# A minibinder against a Cotesia lipocalin-like protein

A methionine on one of the target's loops gives this site its most distinctive feature: a flexible, nonpolar side chain just along the chain from an aspartate. The target is a lipocalin/cytosolic fatty-acid binding domain-containing protein from Cotesia, possibly one domain of it, and the binder is an 82-residue helical minibinder. All structures here, and all gains, losses and neutral effects, come from computation and not from measurement.

Target: MAEAVDCQKPQVELLDLDRYAGTWYTYERSCSDCMNLTKCSRASWSKPDQNGNSTVIISEFSEISFSLSEVTSKAYIEDNKIINKIYVPAVGTVQLEFWILATDYDTYSIVYSCKVDRDKPVIEGVIYTRTRQIDLNMTAIAQNVYNFQKIEMPAMIKVEQENCF

Starting binder: SEEERERARRELYEKLEELQREFGLTFLQAVIVLREVMRRKGYPYEWEYAPFITLDDLRDFVEDIASRNPELLEEVRRRRRR

Folding the sequences together gives this model.
């Protein structure tokens, strides 16, 4: 019998939401078997309110609708994990959960999530940067972060960040 | 009833997850597909009408947008055959 692999809980420090505020551009996102139909992805975080909630506006240019698309969400920290609640009119409230494996707040953020799908763990990741263009090998940096956590980094694709509005 | 609404919402979420798995879409991309299909069919973008959208409606829309590019269309068709 093959060993069942549960989702790994990383060991991370408490995120400082005040410092995390601002815009994060998607440098790369996980993709093991995907069609690349999205450009110019970003997430804009407000400073946290008195209850520790940040508003997060997630936006991208979609080749599906050939337009800029946005969703507004709320995020807060629970047990060093980010709980992100997204309201979608036709679907209702969707909850995402993820960890910030590492961030220096000023340059990059390495995001990890994992959920069990049909009895198998599915790891997803996002590499964020503070600028659309960056002269750093963020893939290598993220690989080191994942290696430190002893989590297998998922396959990544680069997100187009040129000629964005 | 509330139970019927919750079942319908769960079924819709499952359709969106299957669409994501089949074509390797992000959640936001799947939501955009749903929105565009609902608009094309004349439904208000509301939870009461979203359950009328079938998985095949969503799959057909992805194929329709892919028809603009022969390589993308072949990829979409390959995925539907799996």

Binder helices 1 and 2 lie against the target's strands and the loop carrying P89 and A90, while helix 4 meets the loop carrying target D33 and M35. Mutations are always in the binder. Each mutant is made from, and compared with, the parent sequence, meaning the best design up to that point.

## The binder's central loop and helix 2

E46M changes a loop glutamate that only grazes target P89 and A90. Predicted binding is essentially unchanged, and the mutation is not kept. Methionine grazes the same residues, so neither side chain appears to contribute much.

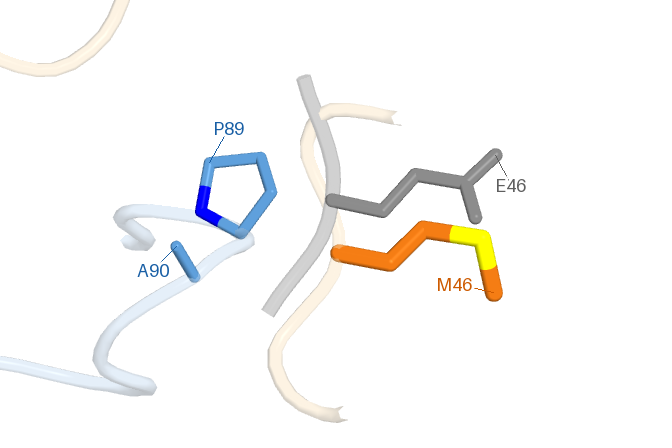
E46M beside target P89 and A90, with the old side chain in gray, the new one in orange and target residues in blue. The close-ups each come from a single predicted structure, whose polar contacts are dashed; the text follows the consensus of the predictions, so the two can differ.

L28Q/V33Y/E36Q alters helix 2 residues that rest against target E60, I64 and S65, respectively. The mutant is predicted to bind much more weakly and is discarded. It cannot be placed reliably on the target, so its contacts are unknown. A polar group at binder position 28 or a bulky ring at 33 could each disturb the fit.

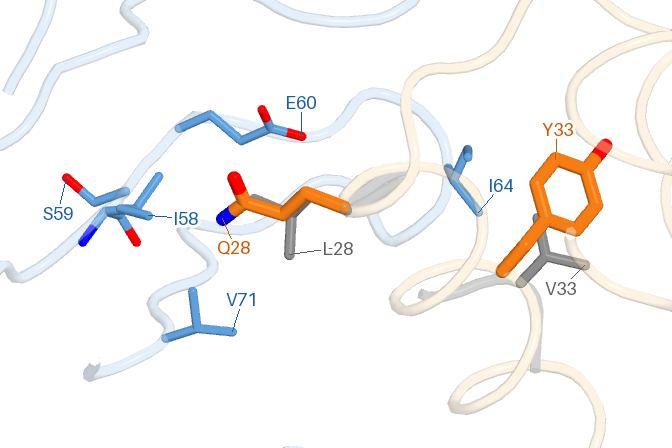
L28Q and V33Y near target I58, E60, I64 and V71, with the mutant laid onto the earlier design's pose.

## Around target M35, I64 and D33

L72I rearranges a helix 4 side chain that leans on target M35. The predicted effect is neutral, so leucine stays. Isoleucine hardly reaches the methionine, but binder F61 now meets target I64, which may compensate.

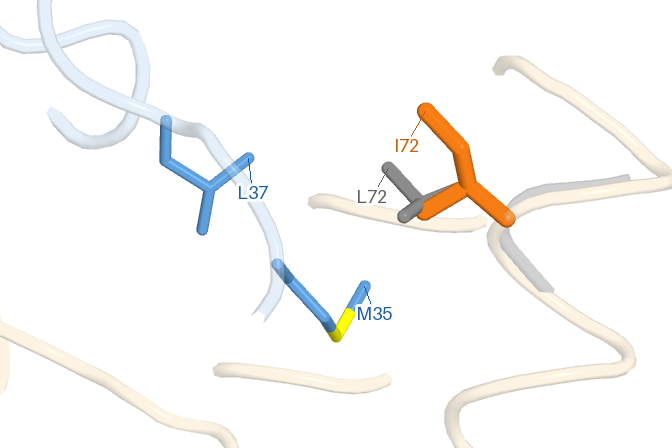
L72I next to target M35 and L37.

A50V/I65V changes a loop alanine touching target A90 and a helix 3 isoleucine touching target I64. The mutant is predicted to bind about as tightly as the parent sequence, which stands. Binder V50 only brushes A90, while V65 keeps its contact, suggesting that the shorter branched side chain suffices there.

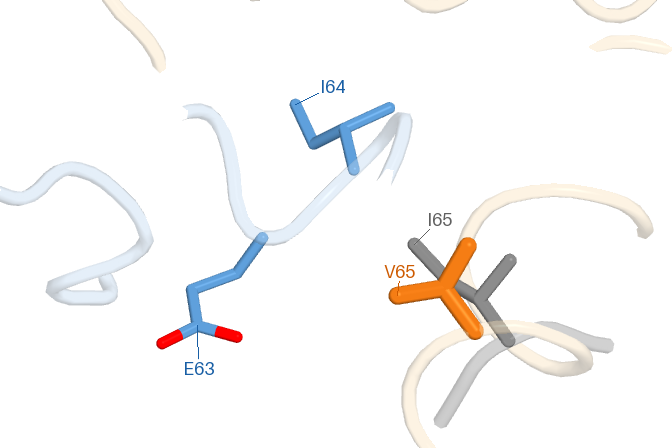
I65V beside target E63 and I64.

R82L replaces the binder's terminal arginine, which forms a salt bridge with target D33. Predicted binding holds level, and the mutation is not adopted. Leucine finds no lasting partner. The bridge may be dispensable because a chain end is mobile and binder R79 also pairs with D33.

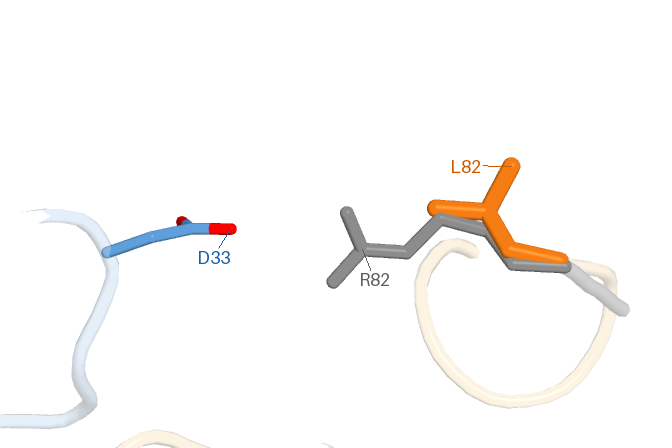
R82L and target D33.

## The target's P89–V91 loop and the flanking contacts

W47S removes a large loop side chain that lies against target A90. This mutant is predicted to bind more tightly and becomes the parent sequence. Serine scarcely contacts A90, and binder Y45 and A50 lose their contacts with it. However, binder R9 and L12 now reach target V91 and A90, and binder R35 hydrogen-bonds to the backbone of target E70. Removing the indole may let the helices settle closer.

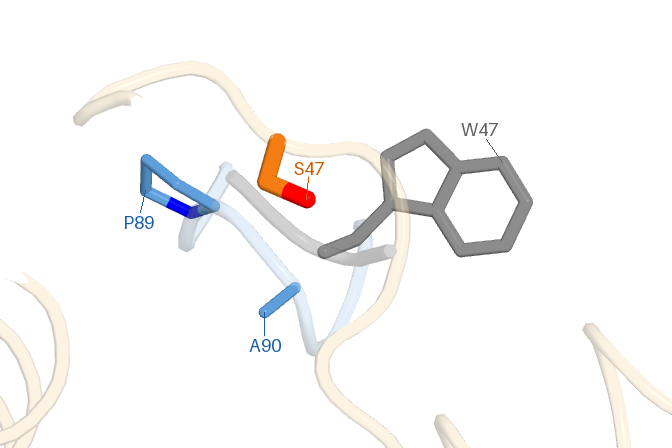
W47S beside target P89 and A90.

R9F/Q29H/R79K changes three binder residues: R9 touches target V91, Q29 contacts target I64 and hydrogen-bonds to T38, and R79 pairs with target D33 while lying along C34 and M35. Much weaker binding is predicted, and the mutant is dropped. Histidine preserves the glutamine's contacts, but phenylalanine largely misses V91, and lysine keeps the salt bridge without reaching C34 or M35. Binder F27 and L28 also lose contacts. Poorer nonpolar packing is a plausible cause, though no single mutation can be blamed.

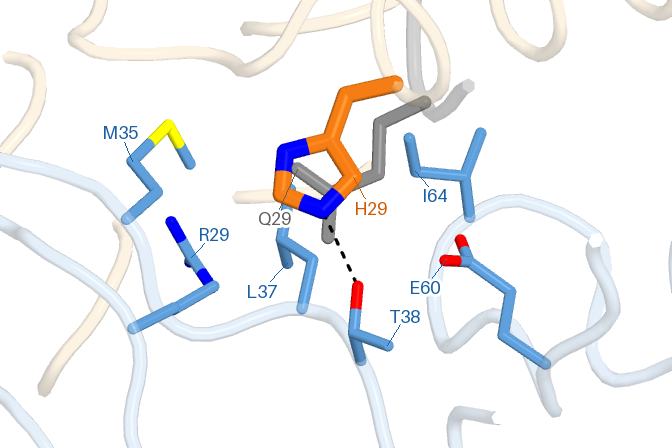
Q29H among target M35, L37, T38 and I64.

R9M/M38Q/R79Y changes the same two arginines, together with a helix 2 methionine touching target A90. The mutant is predicted to bind far more weakly and is not kept. No dependable binding pose emerges. Tyrosine cannot form a salt bridge with D33, and glutamine adds polarity beside A90, but either explanation is conjecture.

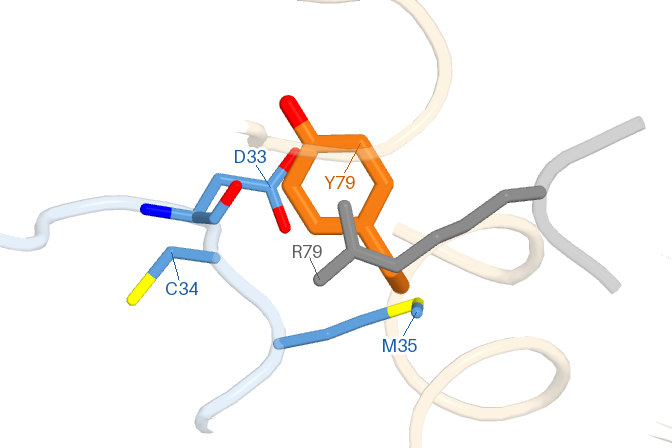
R79Y near target D33, C34 and M35, with the mutant superimposed on the earlier design's pose.

E46S/N69V changes two loop residues that have no persistent target contact. Predicted binding stays much the same, as expected for peripheral positions, and neither mutation is retained. The new serine and valine merely skim target A90 and F66, respectively.

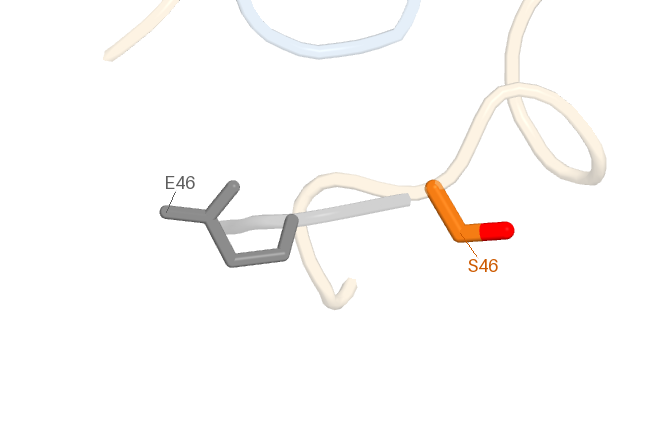
E46S, with the old binder laid onto the new pose and no target residue close enough to draw.

Y45F removes the hydroxyl from a loop tyrosine at the edge of target P89. The mutant is predicted to bind more weakly, so tyrosine stays. Phenylalanine sits more fully against the proline, yet the hydrogen bond from binder R35 to target E70 disappears. A closer ring contact may come at the expense of the neighboring fit.

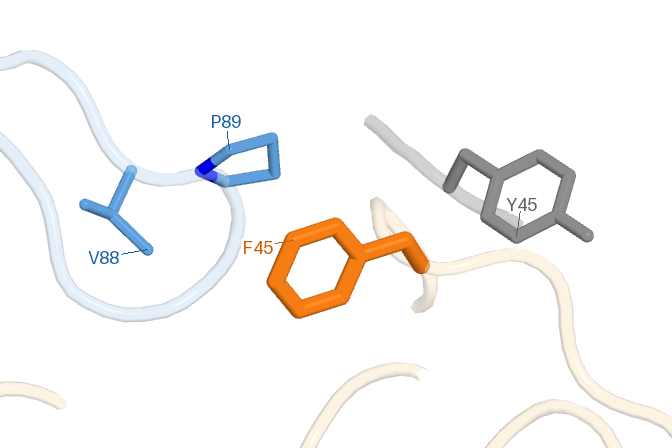
Y45F beside target V88 and P89.

## Helices 1 and 2 against the strands

L12W/L28N/V33I changes binder L12, which contacts target A90 and V91; L28, which contacts target E60 and V71; and V33, which contacts target I64. Binding is predicted to be much weaker, and the mutant is set aside. Isoleucine still meets I64, but tryptophan makes no stable contact and asparagine retains only V71. Losing two well-fitted leucines is a likely cause, although their effects are not separated.

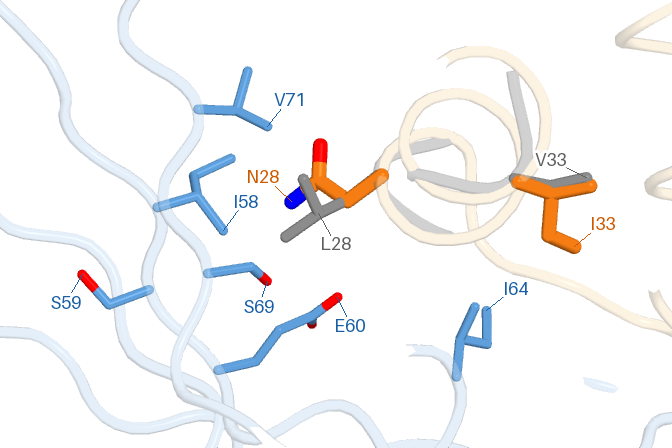
L28N and V33I facing target I58, E60, I64 and V71.

L28I/Q29L/V31I changes the same L28, the glutamine that touches target T38 and I64, and a valine against target V88. The mutant is predicted to bind more tightly, and all three mutations enter the parent sequence. Binder I28 adds target I58 to its partners, L29 trades the T38 hydrogen bond for contact with target L37, and I31 stays on V88. Binder R35 loses its bond to target E70. Together, the new side chains probably cover this largely nonpolar surface better.

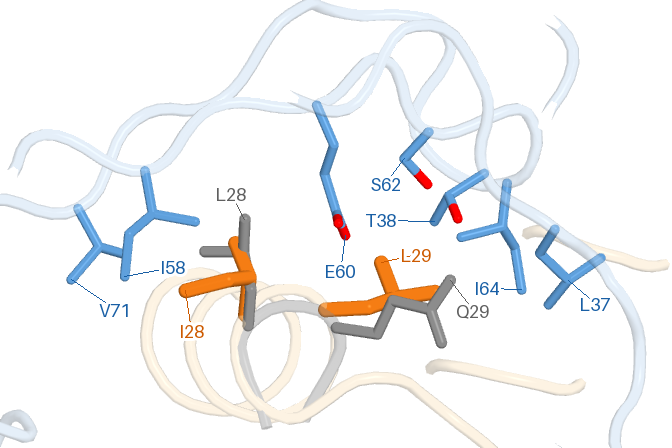
L28I and Q29L among target L37, T38, I58, E60, I64 and V71.

L12A/L25A shortens the leucine against target A90 and V91 and a loop leucine just within reach of target L37. Weaker binding is predicted, and both leucines stay. Binder A12 makes only marginal contact, and A25 none that lasts. Read alongside the tryptophan mutant, this suggests that position 12 suits a medium-sized side chain, though it is never changed alone.

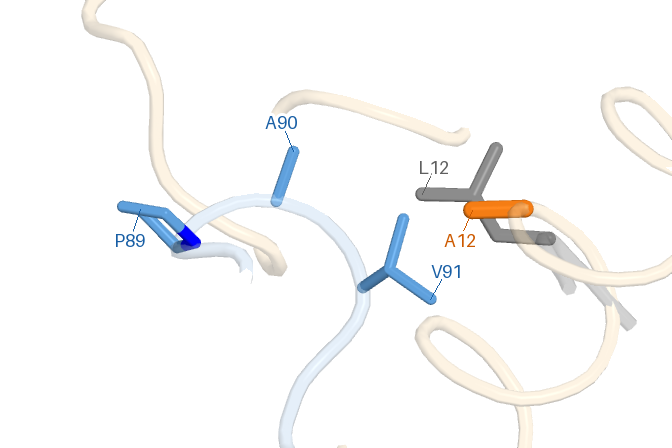
L12A beside target P89, A90 and V91.

E17L replaces a helix 1 glutamate that forms a salt bridge with target K115. No appreciable change in binding is predicted, and the parent sequence stands. Leucine only brushes the lysine. The ion pair may be worth little once competition from water is considered.

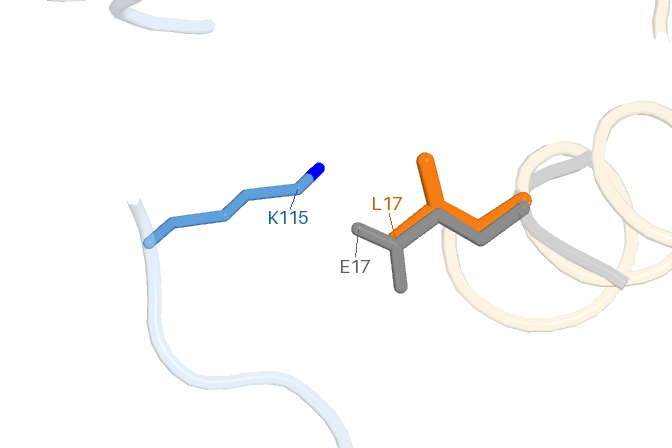
E17L and target K115.

M38Y puts a ring in place of the methionine lying against target P89 and A90. The mutant is predicted to bind comparably and is not carried forward. Tyrosine keeps only the A90 contact, and a few contacts shift elsewhere, so this position seems to tolerate some extra bulk.

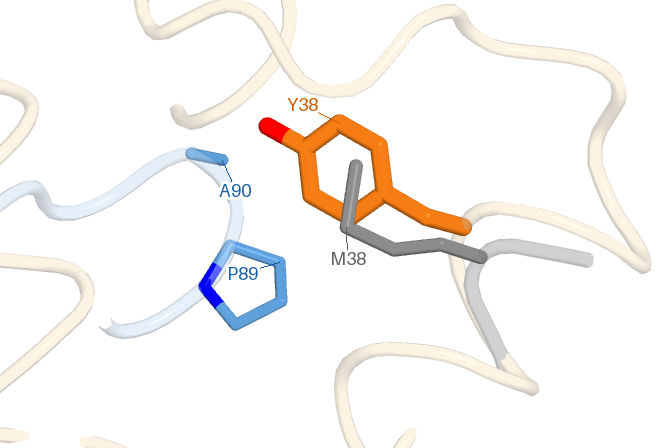
M38Y beside target P89 and A90.

R21Y replaces a helix 1 arginine that pairs with target D117 while lying close to the like-charged target R118. The mutant is predicted to bind more weakly, so arginine is retained. Tyrosine engages neither residue, and binder L34 and Y45 lose contacts as well. The attraction to D117 apparently outweighs any repulsion from R118.

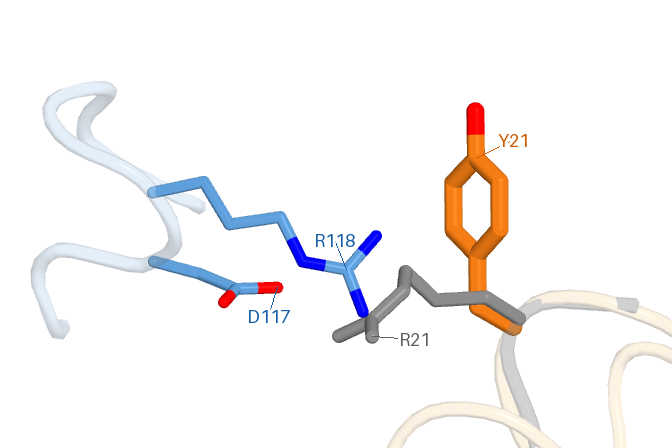
R21Y near target D117 and R118.

## The two ends of helix 2 and their neighbors

L29F/Y45V changes the leucine against target L37 and I64, and the tyrosine that touches target P89 and makes a backbone hydrogen bond with target Y87. Tighter binding is predicted, and the mutant becomes the parent sequence. Binder F29 lies against target L37 and T38, while V45 hardly meets P89. Binder I31 gains target V71, R35 recovers its bond to the E70 backbone, and S47 forms a backbone-to-backbone hydrogen bond with target A90. As with W47S, a smaller loop residue may ease the approach, but the phenylalanine could equally be responsible.

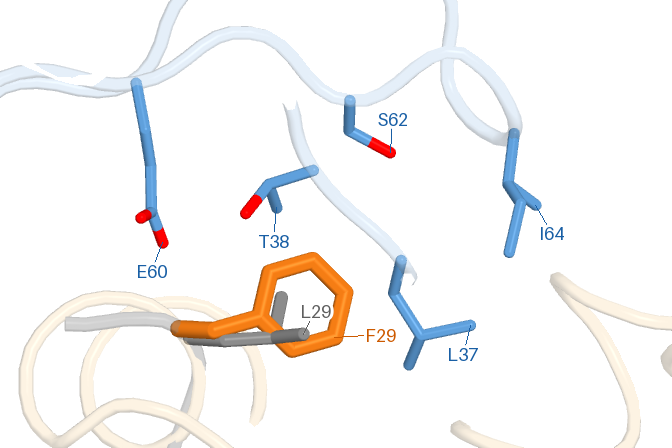
L29F among target L37, T38, E60, S62 and I64.

L16F/I32M/A66K changes a leucine grazing target V88 and V91, an isoleucine against target S69, and an alanine grazing target I64. The mutant is predicted to bind more weakly and is not adopted. Binder F16 gains firmer contact with V88 and K66 reaches target M35, but M32 leaves S69. Binder F23 also loses its backbone hydrogen bond to M35, and E75 and L72 lose contact with target M35 and I64, respectively. The lysine may crowd the methionine's existing partners, though this is not tested separately.

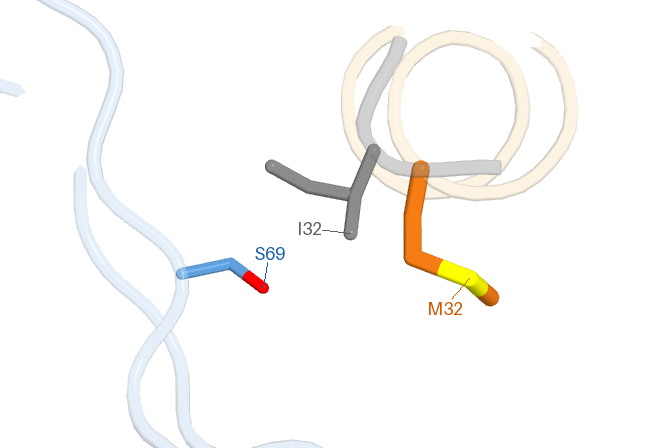
I32M and target S69.

## The whole interface

The best design carries L28I/Q29F/V31I/Y45V/W47S. It is predicted to bind much more tightly than the starting binder, and its modelled interface is a confident one.

Final binder: SEEERERARRELYEKLEELQREFGLTFIFAIIVLREVMRRKGYPVESEYAPFITLDDLRDFVEDIASRNPELLEEVRRRRRR

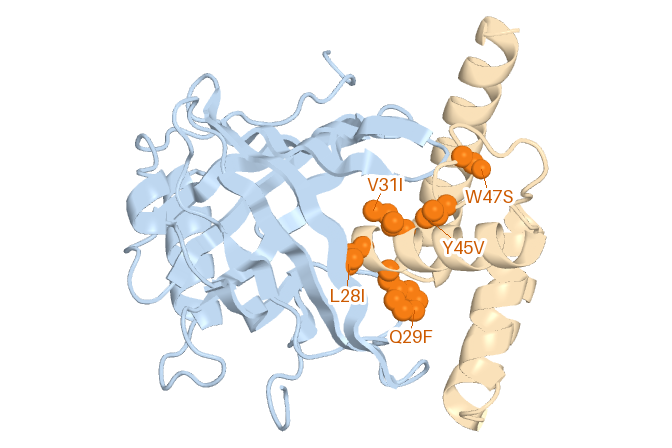
The final complex, with the target in pale blue, the binder in pale orange and the side chains that differ from the start as orange spheres.

The predictions favor a nonpolar core on helix 2. Binder F27 covers target I86, V88, V94 and L96; branched aliphatic residues at 28 and 31 meet target I58, V71 and V88; I32 rests on target S69; and leucine or phenylalanine at 29 reaches target L37. Binder L12 and Y13 cover the region of target V91. Target M35 is held by binder F23, L72, E75, V76 and R79, with a backbone hydrogen bond from F23.

Among charged residues, the predictions favor arginine at binder position 21, opposite target D117, and less certainly at 9 and 79, which are only changed together. The salt bridges from binder E17 and R82 appear optional. Near target P89 and A90, serine is favored over tryptophan at binder position 47, and valine is compatible at 45.

The clearest substitutions to avoid are R21Y and Y45F. Polar amides at binder position 28, and very large or very small residues at 12, also accompany weaker predicted binding, though only in combination with other mutations.